The target is a DNA-binding response regulator from the FCB group, possibly a single domain of it.

Target sequence: MIMLTALGTTEDIVKGLDAGADDYLVKPFSFQELEARIKALLRRNKEVTSNLLTCDNLILDCNTRRAKRGNIDIDLTVKEYRLLEYFMTHQGVALSRITLLKDVWDKNFDTNTNIVDVYVNYLRVKIDRDFDKKLIHTVVGLGYIMNT

Starting minibinder: SNEFREFKRDVKEIIKDMKEGIKQMKMSRELRRIIKKLIKKIERILKDEKMDPLIRIVKILEILEKLLKLFRKAHKEEQANQ

Backbone model:
């Protein structure tokens, strides 16, 4: 309303307002300016965020291999880190014990999947036990899933 | 931190620009609704002081990337309609 009528009735408005009304003029929207501003913000924050994985209040820094949940630092062994990284890059996907064994332990045919259960329990103790919202869930008949 | 306060300020200015784009650009009601929902999601994250600042930055940047794609789609469609 004001944008077009202000252009068509500017003299009437100026008579009722002082020169400060000129600062009130609405500038045309520019997609190119919006795009440039968003891209600049992305660039400024790239180093901070490029290697972070997040799930709810859990952060995993893939550069330092350090994790925290909320304000609690979480110490991970190498295998626990690899398992957690795998879950966090496959959120919402039910992962079978065989899939986890192959992709985290690099074993192609081993029928002994017990080590997966052991390490999932280790992770649950570290990231879930002391928190109300559990992130790692058992999917009966399928395996495990990480969900928010 | 001082870095998050600057980030928050920059995000709030981008939100102002996006709301102006919603007013001035020709776009479908459905696209406008989706864009409005995503903007509100950013605003909720900005207000969530219990959420870790790094998580807030990551989530907001992800939403902004989605919003940029939607505004680009709206811009291309506007140009195609002359």
């Amino acid at each position: 309303m004001i944008m077009l009528t202000a252009l068509g009735t500017t003299e009437d408005i100026v008579k009722g307002l002082d020169a400060g009304a000129d600062d009130y003029l609405v500038k045309p929207f520019s997609f190119q300016e919006l795009e440039a501003r968003i891209k600049a913000l992305l660039r400024r924050n790239k180093e901070v965020t490029s290697n972070l994985l997040t799930c709810d209040n859990l952060i995993l820094d893939c550069n330092t291999r350090r994790a925290k949940r909320g304000n609690i630092d979480i110490d991970l062994t190498v295998k626990e880190y690899r398992l957690l990284e795998y879950f966090m890059t496959h959120q919402g996907v039910a992962l079978s014990r065989i899939t986890l064994l192959k992709d985290v332990w690099d074993k192609n045919f081993d029928t002994n999947t017990n080590i997966v259960d052991v390490y999932v329990n280790y992770l649950r103790v570290k990231i879930d036990r002391d928190f109300d919202k559990k992130l790692i869930h058992t999917v009966v008949g399928l395996g495990y899933i990480m969900n928010t | 931190s001082n870095e998050f306060r600057e980030f928050k300020r920059d995000v709030k200015e981008i939100i102002k620009d996006m709301k102006e784009g919603i007013k001035q650009m020709k776009m479908s009601r459905e696209l406008r609704r989706i864009i409005k929902k995503l903007i509100k999601k950013i605003e909720r994250i900005l207000k969530d002081e219990k959420m870790d600042p790094l998580i807030r930055i990551v989530k907001i940047l992800e939403i902004l990337e989605k919003l940029l794609k939607l505004f680009r789609k709206a811009h291309k469609e506007e140009q195609a309609n002359q």

All structures and binding effects here are computed estimates that only experiments could confirm.

I'd call the first mutant, E6R, neutral for predicted binding. Neither glutamate nor arginine at this position in the binder's first helix kept in touch with the target, which may be why reversing the charge mattered little. The starting design remained the running best.

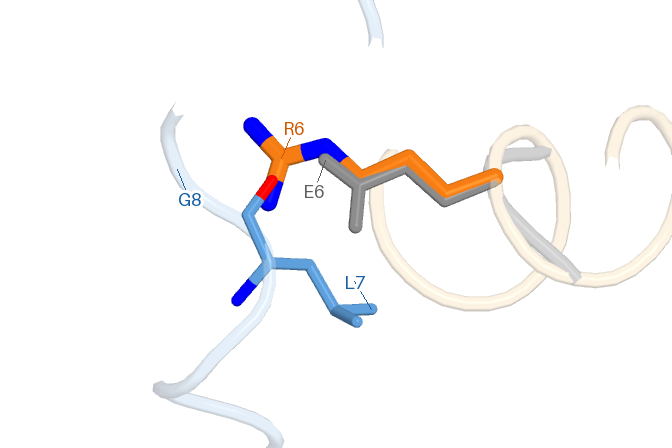
E6R near target L7 and G8, with the old binder laid onto the new pose; the old side chain is gray, the new one orange and target residues blue. In every panel, a dashed line is a polar contact in that particular model; only those that persist from model to model count as bonds in the text.

The outcome of L54D+L61T was no real change in predicted binding. In the binder's third helix, D54 still lay against target L52, as leucine had, and also reached V48. Binder L61 had touched target L41, L42 and N45, whereas the smaller threonine met L42 and T49. The new contacts may have offset the lost hydrophobic surface. Neither change was kept.

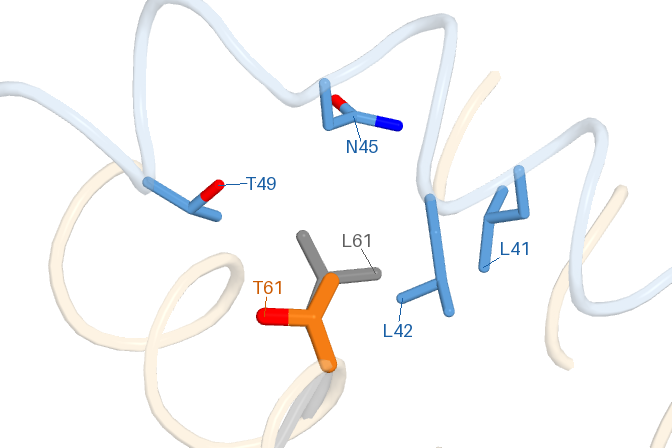
L61T with target L41, L42, N45 and T49.

For the D17M+Q24G mutant, the modelled interface bound about as well as before. In the first helix, methionine traded binder D17's salt bridge with target R37 for packing against E33, L34 and R37. Binder Q24 had rested against target P28 and F29 and hydrogen-bonded to the backbone of K27 and F29; glycine lost all of this. Either those contacts were worth little or methionine compensated. The pair was dropped.

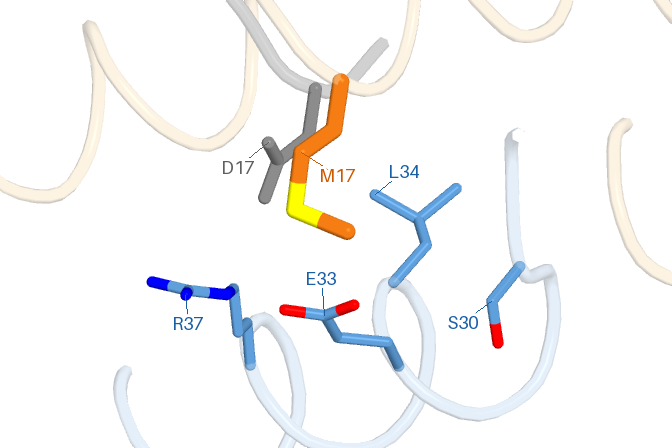
D17M with target S30, E33, L34 and R37.

Here's what D52N+L68I did to this binder: it left predicted affinity essentially unchanged. Binder D52, in a loop, had touched target I59 and formed a salt bridge with K68, while uncharged asparagine only grazed K68 and G70. In the third helix, binder I68 kept leucine's contacts with target E35 and I38 but missed F31. These losses seemed tolerable, but neither change was adopted.

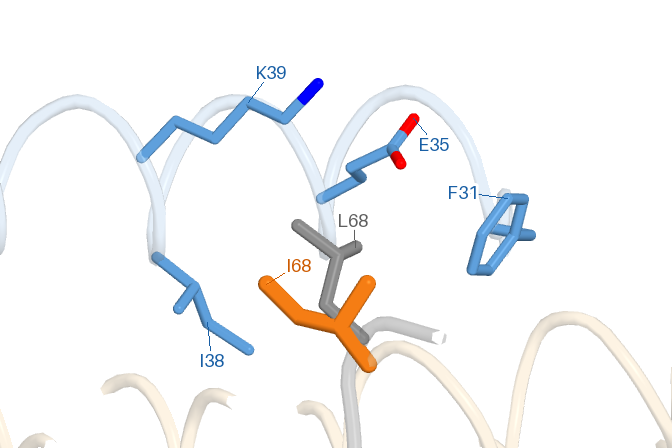
L68I with target F31, E35, I38 and K39.

Predicted binding strength for I14L was far lower than for the running best. Binder I14, in the first helix, had nestled against R37, I38 and L41 on a target helix. With leucine, no reliable complex emerged, so there were no new contacts to inspect. The two side chains are equally large but branch at different carbons, suggesting that this patch was sensitive to shape. I14 stayed.

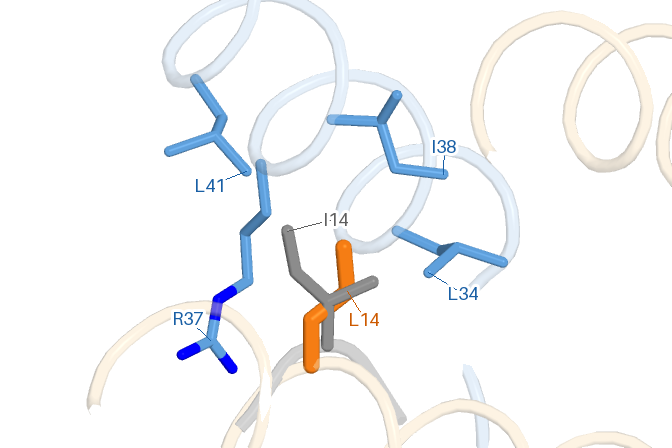
I14L laid onto the earlier design's pose, with target L34, R37, I38 and L41.

Swapped into the running best, I55L boosted predicted binding. Isoleucine at this third-helix position had touched target N57 and I59; leucine kept both and added T54, on a target strand. Branching farther from the backbone probably let it cover this surface better, and leucine also tends to favor helices. This mutant became the running best.

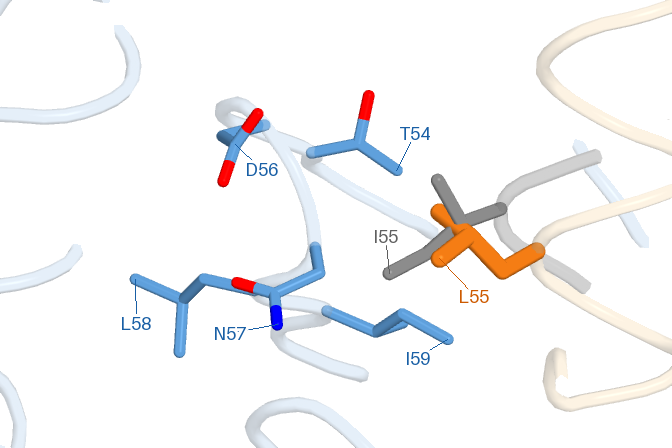
I55L with target T54, D56, N57, L58 and I59.

I'd call D17M+P53E neutral in the prediction, against the design now carrying L55. Binder M17 again replaced the salt bridge to target R37 with packing along E33, L34 and R37, plausibly an even trade. Binder position 53, in the third helix, made no lasting target contact as proline or glutamate. Both changes were left behind.

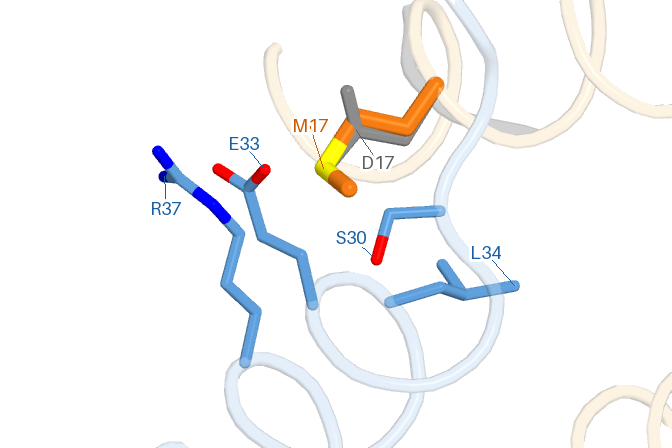
D17M with target S30, E33, L34 and R37.

The computed outcome of L61M was no appreciable change in binding. Binder M61 preserved leucine's contacts with target L42 and N45 but let go of L41. A flexible hydrophobic side chain apparently served about as well, and L61 stayed.

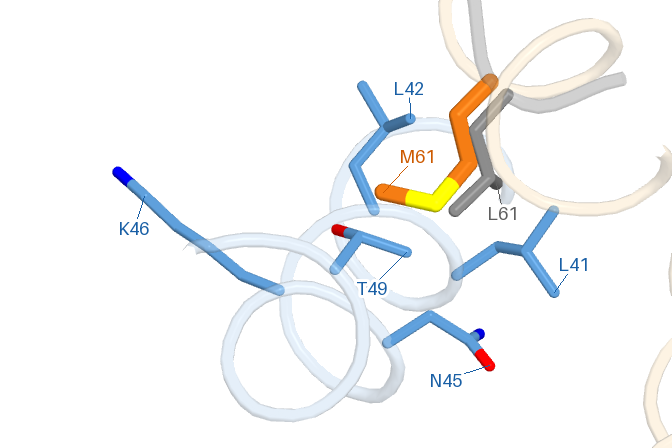
L61M with target L41, L42, N45, K46 and T49.

For the K23I mutant, the interface was predicted to bind far worse. Binder K23, in the first helix, had only brushed target L7, and isoleucine made no persistent contact. Yet the binder moved on the target, separating binder D10 from target L41 and binder V58 from target T54. Lysine's faint contact does not explain so large an effect. The change was discarded.

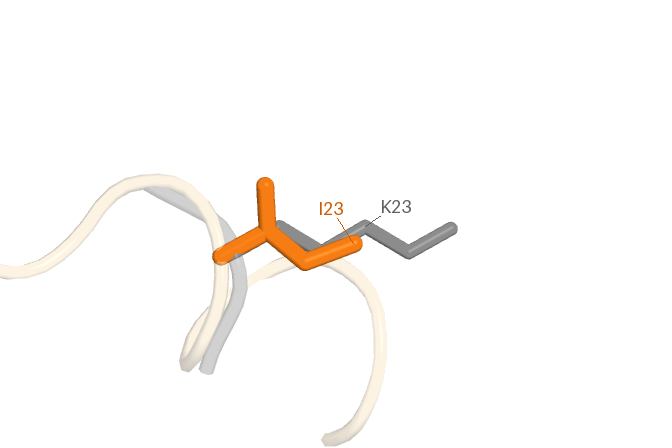
K23I, with the old binder laid onto the new pose and no target residue close enough to draw.

Here's what E6R did when retried with L55 present: it kept predicted affinity about the same. Binder E6 had been clear of the target, whereas arginine now approached target R44. Neighboring positive charges can repel, but solvent may have screened these. The running best kept E6.

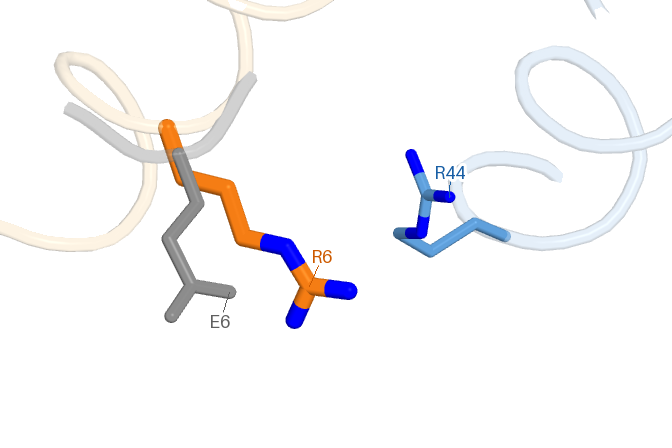
E6R with target R44.

Binding strength for D10E+R72T was computed to be far below that of the running best. Binder D10, in the first helix, had touched target L41 and formed a salt bridge with R44. Binder R72, in the third, had leaned on target F31 and paired with E35, despite the positive K39 nearby. The mutant yielded no trustworthy bound structure. Glutamate's extra length might have misplaced its charge, and threonine is short and uncharged, but the blame could not be divided. Neither was kept.

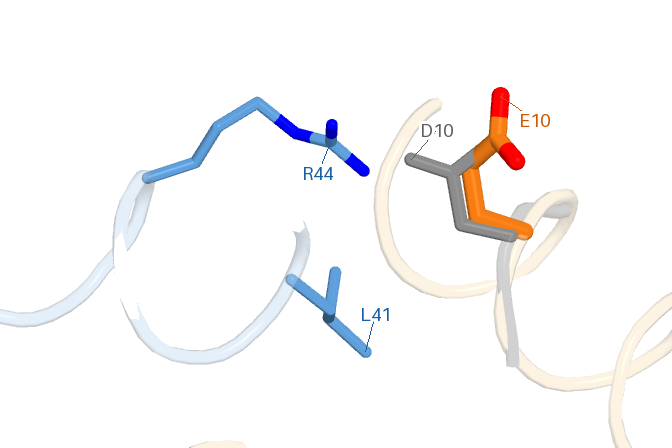
D10E laid onto the earlier design's pose, with target L41 and R44.

Introduced into the running best, D17M+I22V scarcely altered predicted binding. Binder M17 once more lay along target E33, L34 and R37 in place of the salt bridge. Binder position 22, also in the first helix, stayed off the target with either side chain. Methionine thus looked acceptable with varied partners, though these changes were not retained.

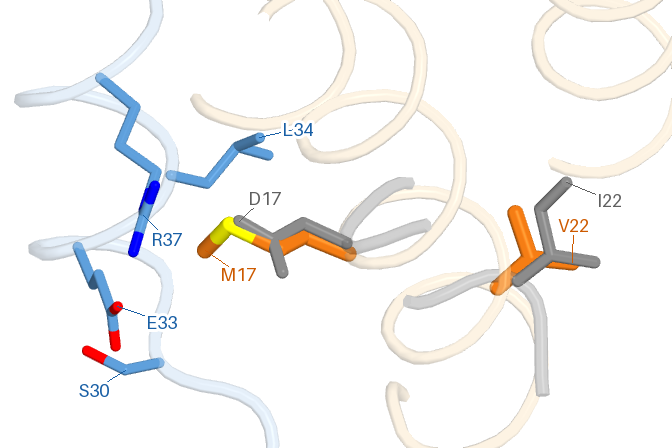
D17M and I22V with target S30, E33, L34 and R37.

I'd call F7L neutral for modelled binding. Binder F7, in the first helix, had touched target L41 and N45; the smaller leucine reached only L41. Elsewhere, binder L68 lost contact with target F31. The aromatic ring appeared dispensable, but with nothing gained, F7 stayed.

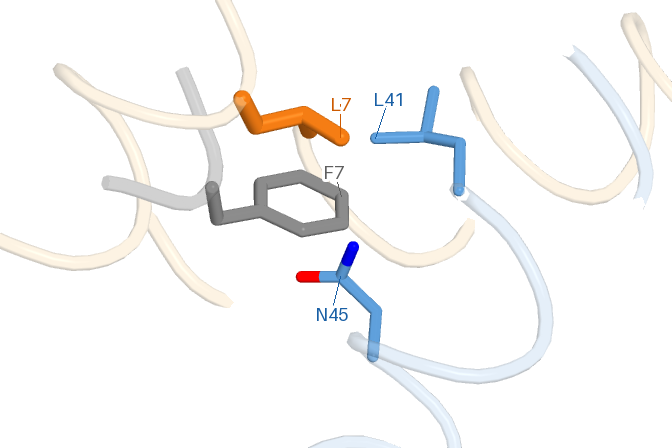
F7L with target L41 and N45.

The outcome of L61I was practically unchanged predicted binding. Like methionine, binder I61 held on to target L42 and N45 and gave up L41. This position seemed far less particular about hydrophobic shape than binder position 14. The running best stood.

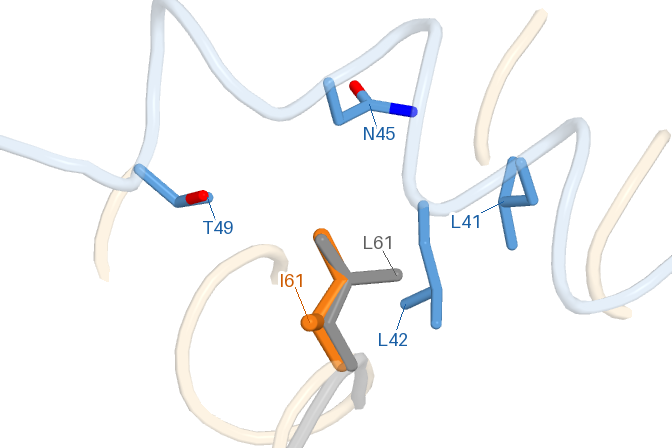
L61I with target L41, L42, N45 and T49.

For the V11T+L61T mutant, the interface was predicted to bind better. Binder position 11, in the first helix, only skimmed target L41 as valine or threonine. Binder T61 gave up leucine's contacts with target L41 and L42, but touched N45 and K46 and hydrogen-bonded to N45, which leucine's side chain cannot do. Elsewhere, binder M18, E20 and I57 gained contacts with target I38, F29 and N45, respectively. Binder F7 and D10 left target L41, and binder Q24 left target P28.

The hydrogen bond is a tempting explanation, but L61T had formed no such bond and brought no gain alongside L54D, before L55 was present. V11T was never tried alone, so the credit belonged to the pair. Both entered the running best.

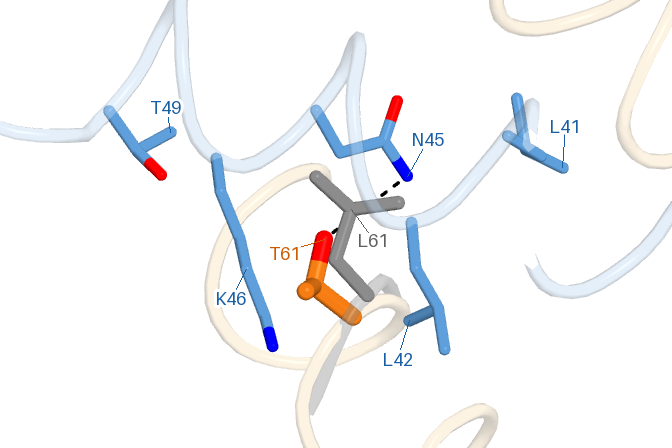
L61T with target L41, L42, N45, K46 and T49.

Here's what P53E did on its own: it left expected affinity roughly where it was. Neither proline nor glutamate at binder position 53 engaged the target, consistent with the earlier paired result. The change was not kept.

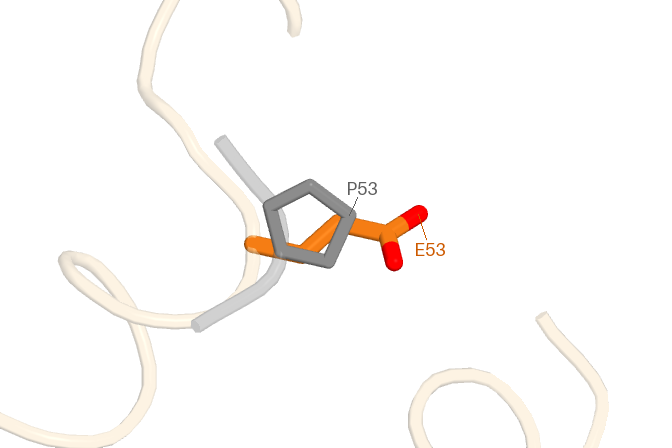
P53E, with no target residue close enough to draw.

The best design overall carried V11T+I55L+L61T. It was predicted to bind far better than the start, with a confidently modelled interface.

Final minibinder: SNEFREFKRDTKEIIKDMKEGIKQMKMSRELRRIIKKLIKKIERILKDEKMDPLLRIVKITEILEKLLKLFRKAHKEEQANQ

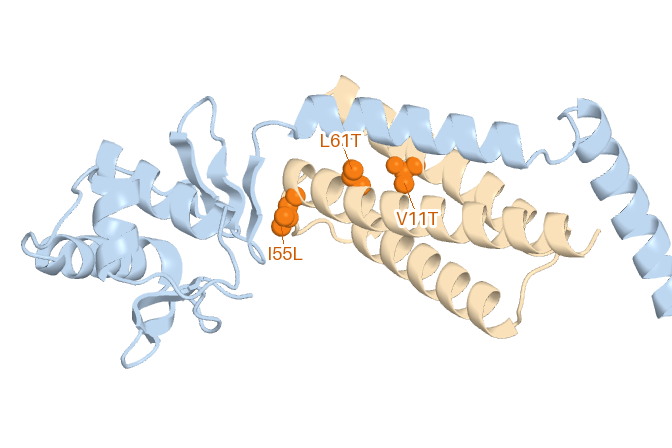
The final complex, with the target pale blue, the binder pale orange and side chains that differ from the start as orange spheres.

The predictions favored a binder that covered the target's helical face with hydrophobic side chains. Binder I14 sat against target L34, R37, I38 and L41, supported by binder M18, L64, L68 and F71, although of these supporting positions only 68 was varied. By the target's strands, binder position 55 did better with leucine, reaching target T54, N57 and I59. Binder position 61 accepted several hydrophobic shapes, but the best design placed threonine there, hydrogen-bonded to target N45 and accompanied by binder T11.

Complementary charges completed the interface: binder D10 with target R44, binder R72 with target E35, and binder E65 with target K46, the last untested. The salt bridges from binder D17 and D52 looked replaceable in paired changes, and binder positions 6, 7, 22 and 53 tolerated the substitutions tried. Above all, the predictions favored keeping isoleucine rather than leucine at binder position 14, retaining binder K23 over isoleucine despite its faint contact, and avoiding the combination D10E+R72T.